An arginine on a helix of the target, an HMA domain-containing protein from Myxococcota, marks the site that this antibody Fv is modelled to recognize. All structures and binding effects described here are predicted by computation, not measured.

Target: MRAPPPRLRIREENDTMTESTNRETRLRVTGMTCMSCVRHVDHALRDLDGVAAVQVRLREGEALVEHDPARATVDEMIAALRDAGYDAAAA

Starting design: VH: EVQLVQSGAEVKKPGASVKVSCKASGYTFTDYDLHWVRQAPGQGLEWIGGIDPEFDLIVYRRKFQGRVTMTADTSTSTVYMELSSLRSEDTAVYYCARAESDSGLAVWGQGTLVTVSS VL: DVQVTQSPSSLSASVGDRVTITCRSSQSLVHGGGKNGLSWYLHKPGKAPQLLIYEASNRESGVPDRFSGSGSGTDFTLTISSLQPEDFATYYCMQGLYDPSTFGQGTKVEIK

The two are predicted to dock like this:
């Protein structure tokens, strides 16, 4: 006798059903020498799937990133910044 | 198709202020920085400042700090540059320009002649 | 502030000549990833400046291939391989890596 597989929730209406997994990560960012660096860092991080919000702090040399670590890992964020020309590390 | 259109020529007396507009079209206004550059008669190009309308960031060359104000109006896709306490050496053609990359000003306005004379 | 200094300040040349203009920066303009924050412009009286070269060596769309840029770090060169009548103008380099952006003093290319 085979039982049918349990029903799974297959579609969520929006990201609110998964928001409990989002975290805020602080990155130290070097190489931000001009105001256009804010745009470049912000967009490099936002282009990653799983990044919900970015705040670049030019004077402090930091980026605050709200992300789902299962979709956008810290290592992937650091790699995206390196590809955009900025060294970064978790603070 | 991308255009920057500036306001018309101005004649001012010393001590007055001037406000030059730069209306952008043909692209998403907040995607690019806008810069202001001037050239006085017989002189080279001089960078005045830049504005990032996405992040509300502004940088002025130190020489103009305290006399220049740049603003952006995203509802009209327009940047303004106001220069106060005008002197005869401020007589110049003033350009707005859009920064395309880290190092290039690819799109320029037609220029605005500001003449300061008594 | 980062200074960029052009040489020469002016030169006289004939149509067909090879022209070189140099730009020296007080600091390295190499950005992460090996890019250089230097650009070259052509400027004629009564017209807006025209971008020729960005990131030291990339020719802007629509710019003739007789224009080329080279160099890295602190020393950069604009070359016009065969000068044309429309090339008599003043040329500027600009660094945009460090705020505030800064222009060179200009090089006026005049007909001999």
């Amino acid at each position: 006798m085979r039982a049918p597989p349990p029903r799974l929730r297959i579609r969520e209406e929006n990201d609110t059903m998964t928001e409990s997994t989002n975290r805020e990560t602080r990155l130290r960012v070097t190489g931000m020498t001009c105001m256009s660096c804010v745009r470049h860092v912000d967009h490099a991080l936002r282009d990653l799937d799983g990044v919900a919000a970015v705040q670049v702090r030019l004077r402090e040399g930091e980026a605050l990133v709200e992300h789902d670590p299962a979709r956008a890992t810290v290592d992937e964020m650091i790699a995206a910044l390196r590809d955009a020309g900025y060294d970064a590390a978790a603070a | 198709e991308v255009q920057l259109v500036q306001s018309g020529a101005e004649v001012k007396k010393p001590g007055a202020s001037v406000k030059v507009s730069c209306k952008a079209s043909g692209y998403t206004f907040t995607d690019y920085d806008l810069h202001w550059v001037r050239q006085a008669p017989g002189q080279g190009l001089e960078w005045i400042g830049g504005i990032d309308p996405e992040f509300d960031l502004i940088v002025y060359r130190r020489k103009f700090q305290g006399r220049v104000t740049m603003t952006a109006d995203t509802s009209t896709s327009t940047v303004y540059m106001e220069l106060s306490s005008l002197r005869s050496e401020d007589t110049a053609v003033y350009y707005c320009a859009r920064a395309e990359s880290d190092s290039g000003l690819a799109v320029w306005g037609q220029g605005t002649l500001v003449t300061v004379s008594s | 502030d980062v200074q960029v200094t052009q040489s020469p300040s002016s030169l006289s040349a004939s149509v067909g000549d090879r022209v070189t203009i140099t730009c020296r920066s007080s600091q390295s303009l190499v950005h992460g990833g090996g890019k250089n924050g230097l650009s070259w412009y052509l400027h004629k009286p009564g017209k807006a400046p025209q971008l020729l070269i960005y990131e030291a060596s990339n020719r802007e769309s629509g710019v003739p291939d007789r224009f080329s840029g080279s160099g890295s770090g602190t020393d950069f060169t604009l070359t016009i391989s065969s000068l044309q009548p429309e090339d008599f103008a003043t040329y500027y380099c600009m660094q945009g890596l460090y705020d505030p952006s800064t222009f060179g003093q200009g090089t006026k290319v005049e007909i001999k």

Numbering runs sequentially along each chain. Binder residues are labelled VH or VL, and unlabelled residues belong to the target.

Initially, that arginine, R39, forms salt bridges with VH D33, D52 and E54 and hydrogen bonds with the backbone of VH T30 and D31. VH F55, L57 and V59 cover a patch around M35 and V38, while VL meets T33, C34, M35 and Y86. Each design edits the baseline, the best design so far.

## Design 1

VH H35->R/F55->I/D102->N is expected to weaken binding. VH R35 gains contact with M35 and a hydrogen bond to S36, but VH I55 reaches only V38, whereas the phenylalanine also covered R39 and D42. VH N102 loses a marginal H40 contact, and the pose shifts. Reduced aromatic coverage may contribute.

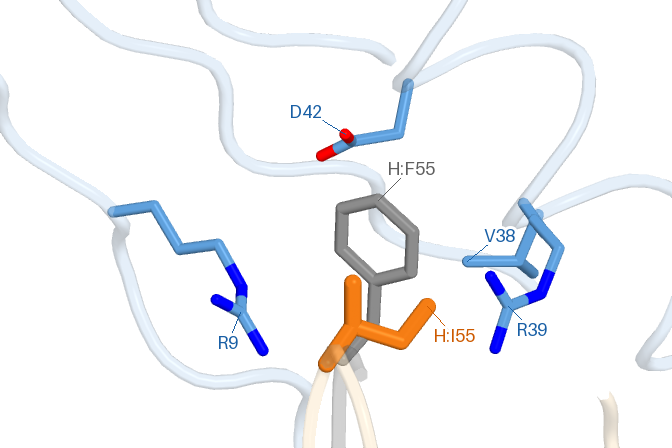
VH F55->I near target V38, R39 and D42, with the old binder overlaid on the new pose (old side chain gray, new orange, target blue). Here and below, any dashes link polar atoms that lie close in one sampled model; the description keeps to bonds found in a majority of the models.

## Design 2

Against the target, the VH D52->I/VL H31->V/Y98->L variant is predicted to perform worse than the baseline. VH I52 trades the R39 salt bridge for packing against M35 and V38, VL V31 leaves Y86, and VL L98 moves from T33 to L58. The shifted pose also loses both backbone hydrogen bonds to R39, and new contacts elsewhere apparently fail to compensate.

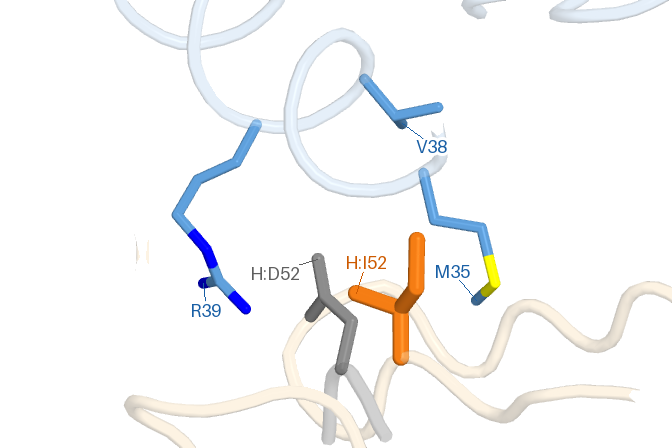
VH D52->I beside target M35, V38 and R39.

## Design 3

The computed effect of VL D99->Q on binding is a large reduction, with no reliable pose. The aspartate pairs backbones with T33, rests against C34 and hydrogen-bonds to the M35 backbone. Longer, neutral glutamine probably cannot reproduce this close fit.

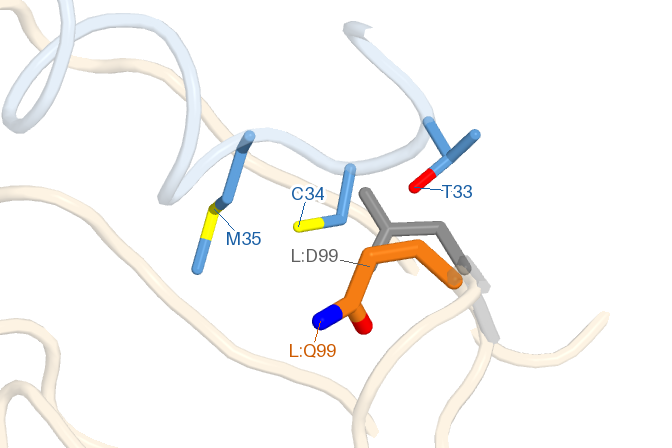
VL D99->Q overlaid on the earlier pose, with target T33, C34 and M35.

## Design 4

VL G33->N is expected to improve binding. Where glycine had no stable contact, asparagine brushes D83, A84 and G85, and nearby VL H31 gains a hydrogen bond to Y86. Replacing a flexible glycine may help settle the loop. The edit joins the baseline.

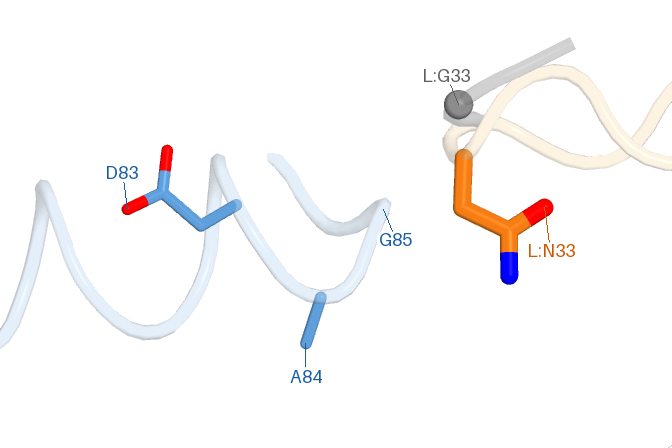
VL G33->N near target D83, A84 and G85, with the old binder overlaid on the new pose.

## Design 5

The VH D56->N/VL Y98->F/S101->L variant is predicted to perform on par with the baseline and is not kept. VL F98 preserves the packing against T33, suggesting that the tyrosine hydroxyl is dispensable. The other two positions have little or no target contact before or after.

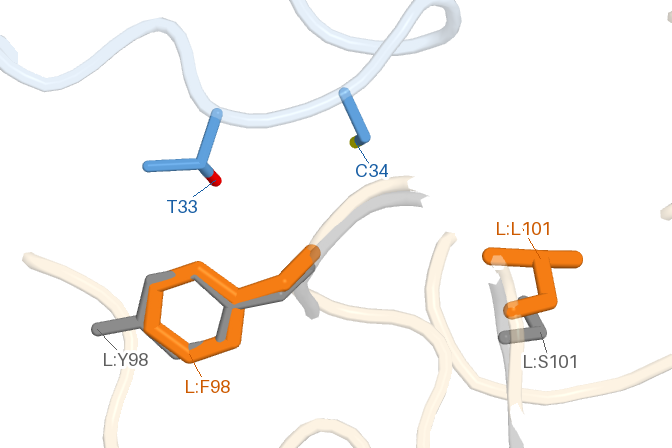
VL Y98->F/S101->L with target T33 and C34.

## Design 6

The modelled effect of VH G50->R/E54->K/S101->D/VL N33->Y is a large reduction in binding. No dependable pose emerges, so the cause is unclear. VH E54 had engaged R39 and H43, while the others made only light contacts. An arginine replacing VH G50 could crowd the space near M35.

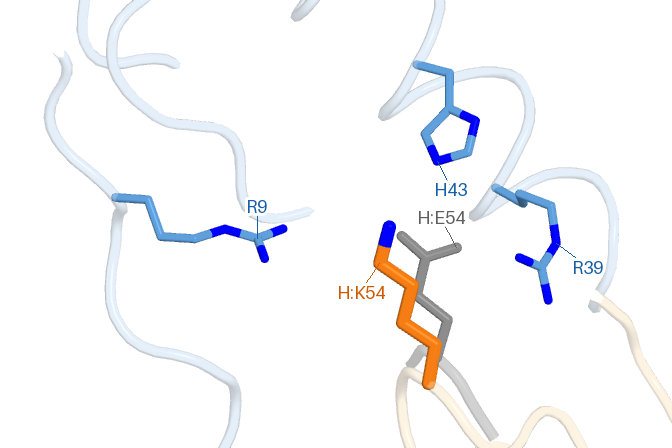
VH E54->K overlaid on the earlier pose, with target R9, R39 and H43.

## Design 7

VH D31->S/E54->L/VL G96->E is expected to leave binding about as is, and the baseline stands. VH S31 retains the backbone hydrogen bond to R39, and VL E96, like the glycine, only grazes C34. VH L54 gives up bonds to R39 and H43, perhaps offset by relieved repulsion from D42 and a new VH S101 backbone bond to H40.

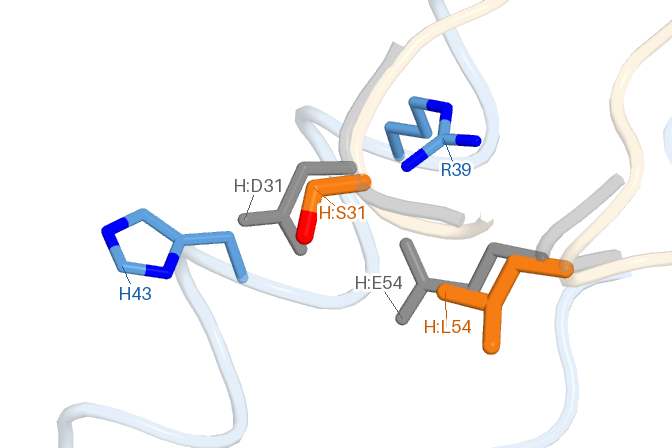
VH D31->S/E54->L beside target R39 and H43.

## Design 8

Against the target, VH Y32->M/VL H31->V/G32->S is predicted to perform far worse than the baseline, and the Fv cannot be placed reliably. Valine cannot supply the side-chain hydrogen bond that VL H31 made to Y86. That is a plausible cause, since the other two residues had only glancing contacts.

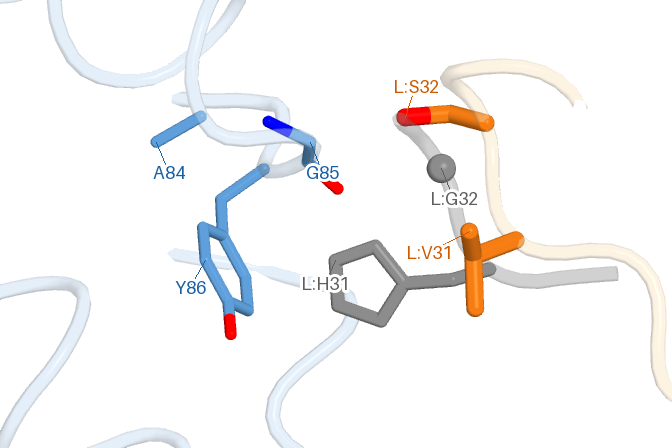
VL H31->V/G32->S overlaid on the earlier pose, with target A84, G85 and Y86.

## Design 9

Judged against the baseline, the computed effect of VH D31->Y/D56->T/VL H31->D/L97->E is a large reduction in binding. VH Y31 and VL E97 keep their backbone bonds to R39 and T33, and VH T56 loses only a faint R2 contact. The clearest loss is at VL D31, which no longer holds G85 or Y86.

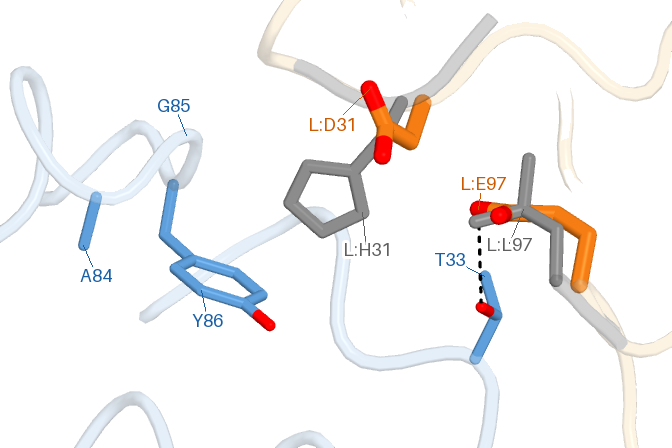
VL H31->D/L97->E with target T33, G85 and Y86.

## Design 10

VH I58->T/S101->D/D102->N/VL G32->V is expected to weaken binding. VL V32 now lies against G31, but VL H31 loses its G85 packing and Y86 hydrogen bond, and VH T30 releases R39. These indirect losses may matter more than the edited VH positions, whose contacts are marginal.

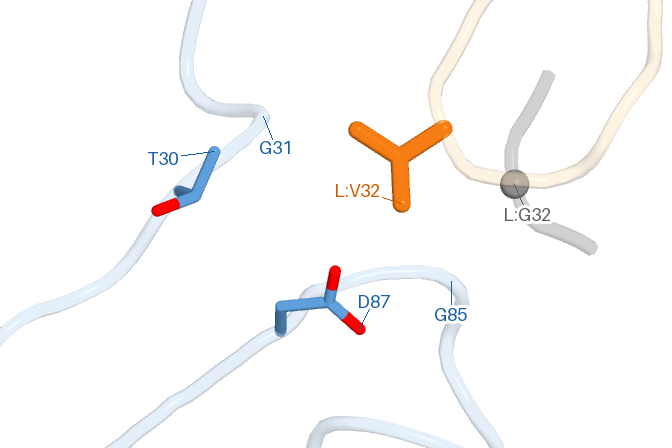
VL G32->V among target T30, G31, G85 and D87.

## Design 11

The VH I51->G variant is predicted to perform far worse than the baseline. Both residues merely skim M35, so direct contacts do not explain the result. The pose shifts, suggesting that isoleucine supports the shape of CDR-H2.

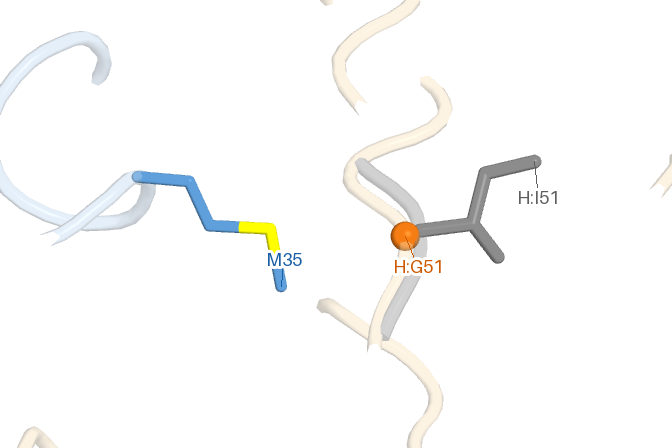
VH I51->G near target M35.

## Design 12

The modelled effect of VH E54->Y on binding is roughly neutral, and the edit is not kept. Tyrosine drops the bonds to R39 and H43 and only brushes P5 and R39. The glutamate's attractions may be largely cancelled by its closeness to the negative D42.

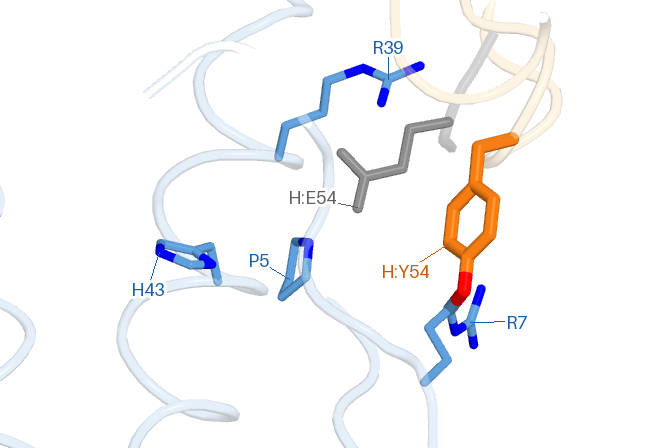
VH E54->Y with target P5, R7, R39 and H43.

## Design 13

VH Y32->H/D33->I/S101->D is expected to improve binding. VH I33 surrenders a salt bridge to R39 but packs against S36 as well as M35, while VH H32 and D101 stay in light contact with R39 and H40, respectively. A hydrophobic neighbour may suit the methionine better, though no edit is isolated. All three carry forward.

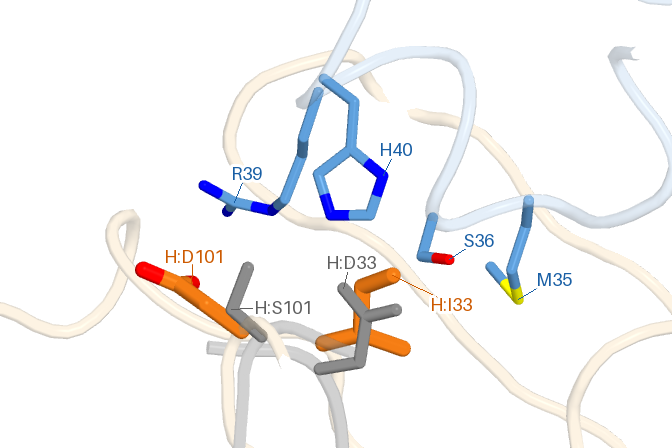
VH D33->I/S101->D beside target M35, S36, R39 and H40.

## Design 14

Against the target, VH D52->P/E54->Y/VL G96->A/D99->A is predicted to perform far worse than the baseline, yielding no trustworthy pose. The edits remove both remaining acidic partners of R39 and the aspartate that bonds to the M35 backbone. Proline may also distort CDR-H2, but these effects cannot be separated.

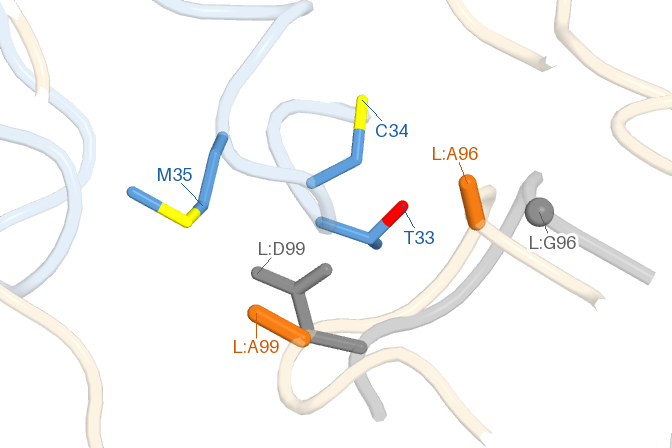
VL G96->A/D99->A overlaid on the earlier pose, with target T33, C34 and M35.

## Design 15

The computed effect of VH E54->K on binding is about neutral, leaving the baseline unchanged. Lysine loses the salt bridge and the H43 hydrogen bond but lies along R39. With positive R39 and negative D42 both nearby, neither charge seems preferred.

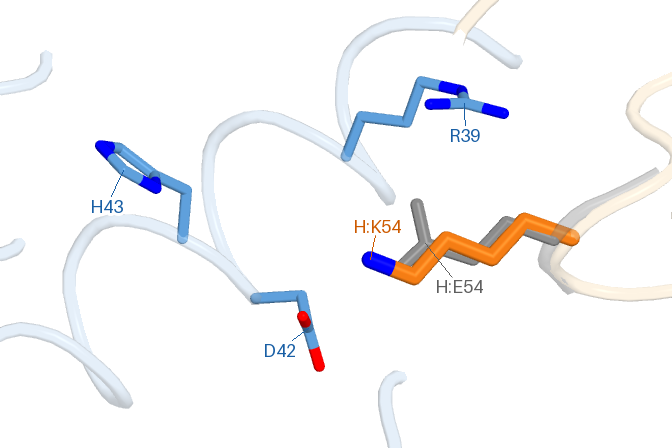
VH E54->K beside target R39, D42 and H43.

## Design 16

VL H31->R/G32->V/G37->Q/L97->F is expected to improve binding. VL R31 still packs against G85 and Y86, exchanging the Y86 hydrogen bond for bonds to T33 and the G31 backbone. VL V32 spreads across R82, G85, Y86 and D87, VL F97 adds packing against T33, and VL Q37 makes no stable contact. VL N33 also gains G85 packing and a bond to the D83 backbone. The gain probably reflects a fuller grip on both target loops, and all four edits are kept.

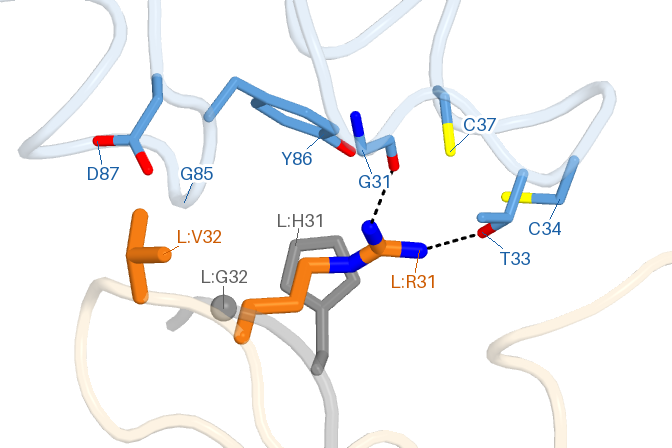
VL H31->R/G32->V among target G31, T33, G85, Y86 and D87.

## Design 17

The VL R31->F variant is predicted to perform far worse than the baseline. Phenylalanine rests against G31, G85 and Y86 but cannot make the arginine's hydrogen bonds, and VL V32 loses R82. Bulk alone appears insufficient here.

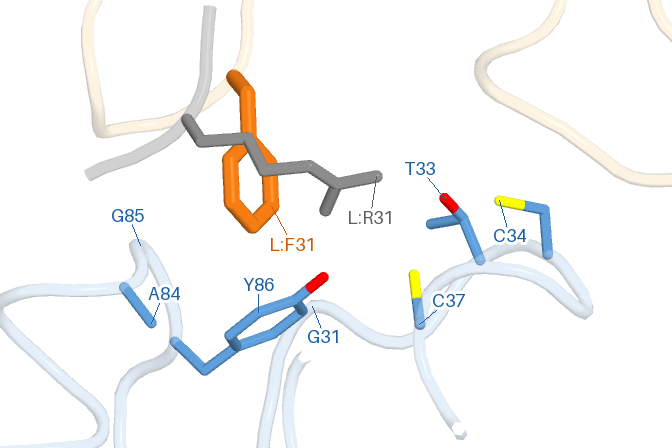
VL R31->F among target G31, T33, G85 and Y86.

## Final design

Design 16 is the best overall, with a confidently modelled interface and far better predicted binding than the start. It carries VH Y32->H/D33->I/S101->D and VL H31->R/G32->V/G33->N/G37->Q/L97->F.

Final sequence: VH: EVQLVQSGAEVKKPGASVKVSCKASGYTFTDHILHWVRQAPGQGLEWIGGIDPEFDLIVYRRKFQGRVTMTADTSTSTVYMELSSLRSEDTAVYYCARAEDDSGLAVWGQGTLVTVSS VL: DVQVTQSPSSLSASVGDRVTITCRSSQSLVRVNGKNQLSWYLHKPGKAPQLLIYEASNRESGVPDRFSGSGSGTDFTLTISSLQPEDFATYYCMQGFYDPSTFGQGTKVEIK

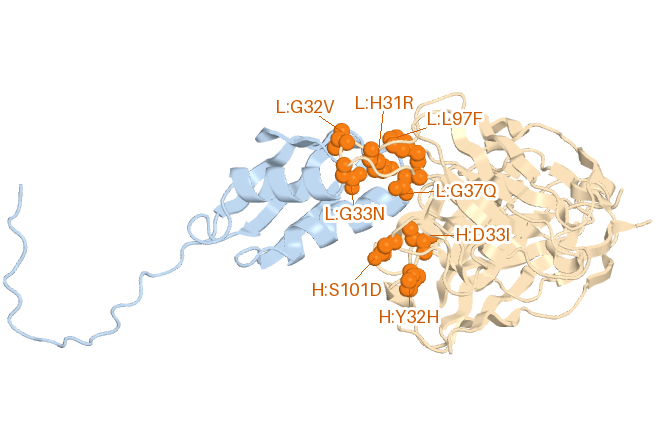
The final complex, with the target pale blue, the binder pale orange and side chains that differ from the start as orange spheres.

## What the target wants

At the target's loops, the predictions favor precise hydrogen bonding: aspartate at VL 99 against T33, C34 and M35, asparagine at VL 33 near D83, and a donor at VL 31, arginine in the best design, that also packs against G85 and Y86. Single edits support all three positions. Valine at VL 32 and phenylalanine at VL 97 add packing, although their benefit is seen only in combination, and the valine also appears in a poorer design.

Along the helix, the predictions favor hydrophobic cover for M35 and V38 from VH I33, F55, L57 and V59, with R39 held by VH D52 and the CDR-H1 backbone. This rests on contacts and combined edits. Not every salt bridge appears necessary, as VH 54 accepts tyrosine or lysine.

The clearest things to avoid are glutamine at VL 99, phenylalanine at VL 31 and glycine at VH 51. Combinations that put valine or aspartate at VL 31, or replace VH D52 or F55, are also predicted to weaken binding.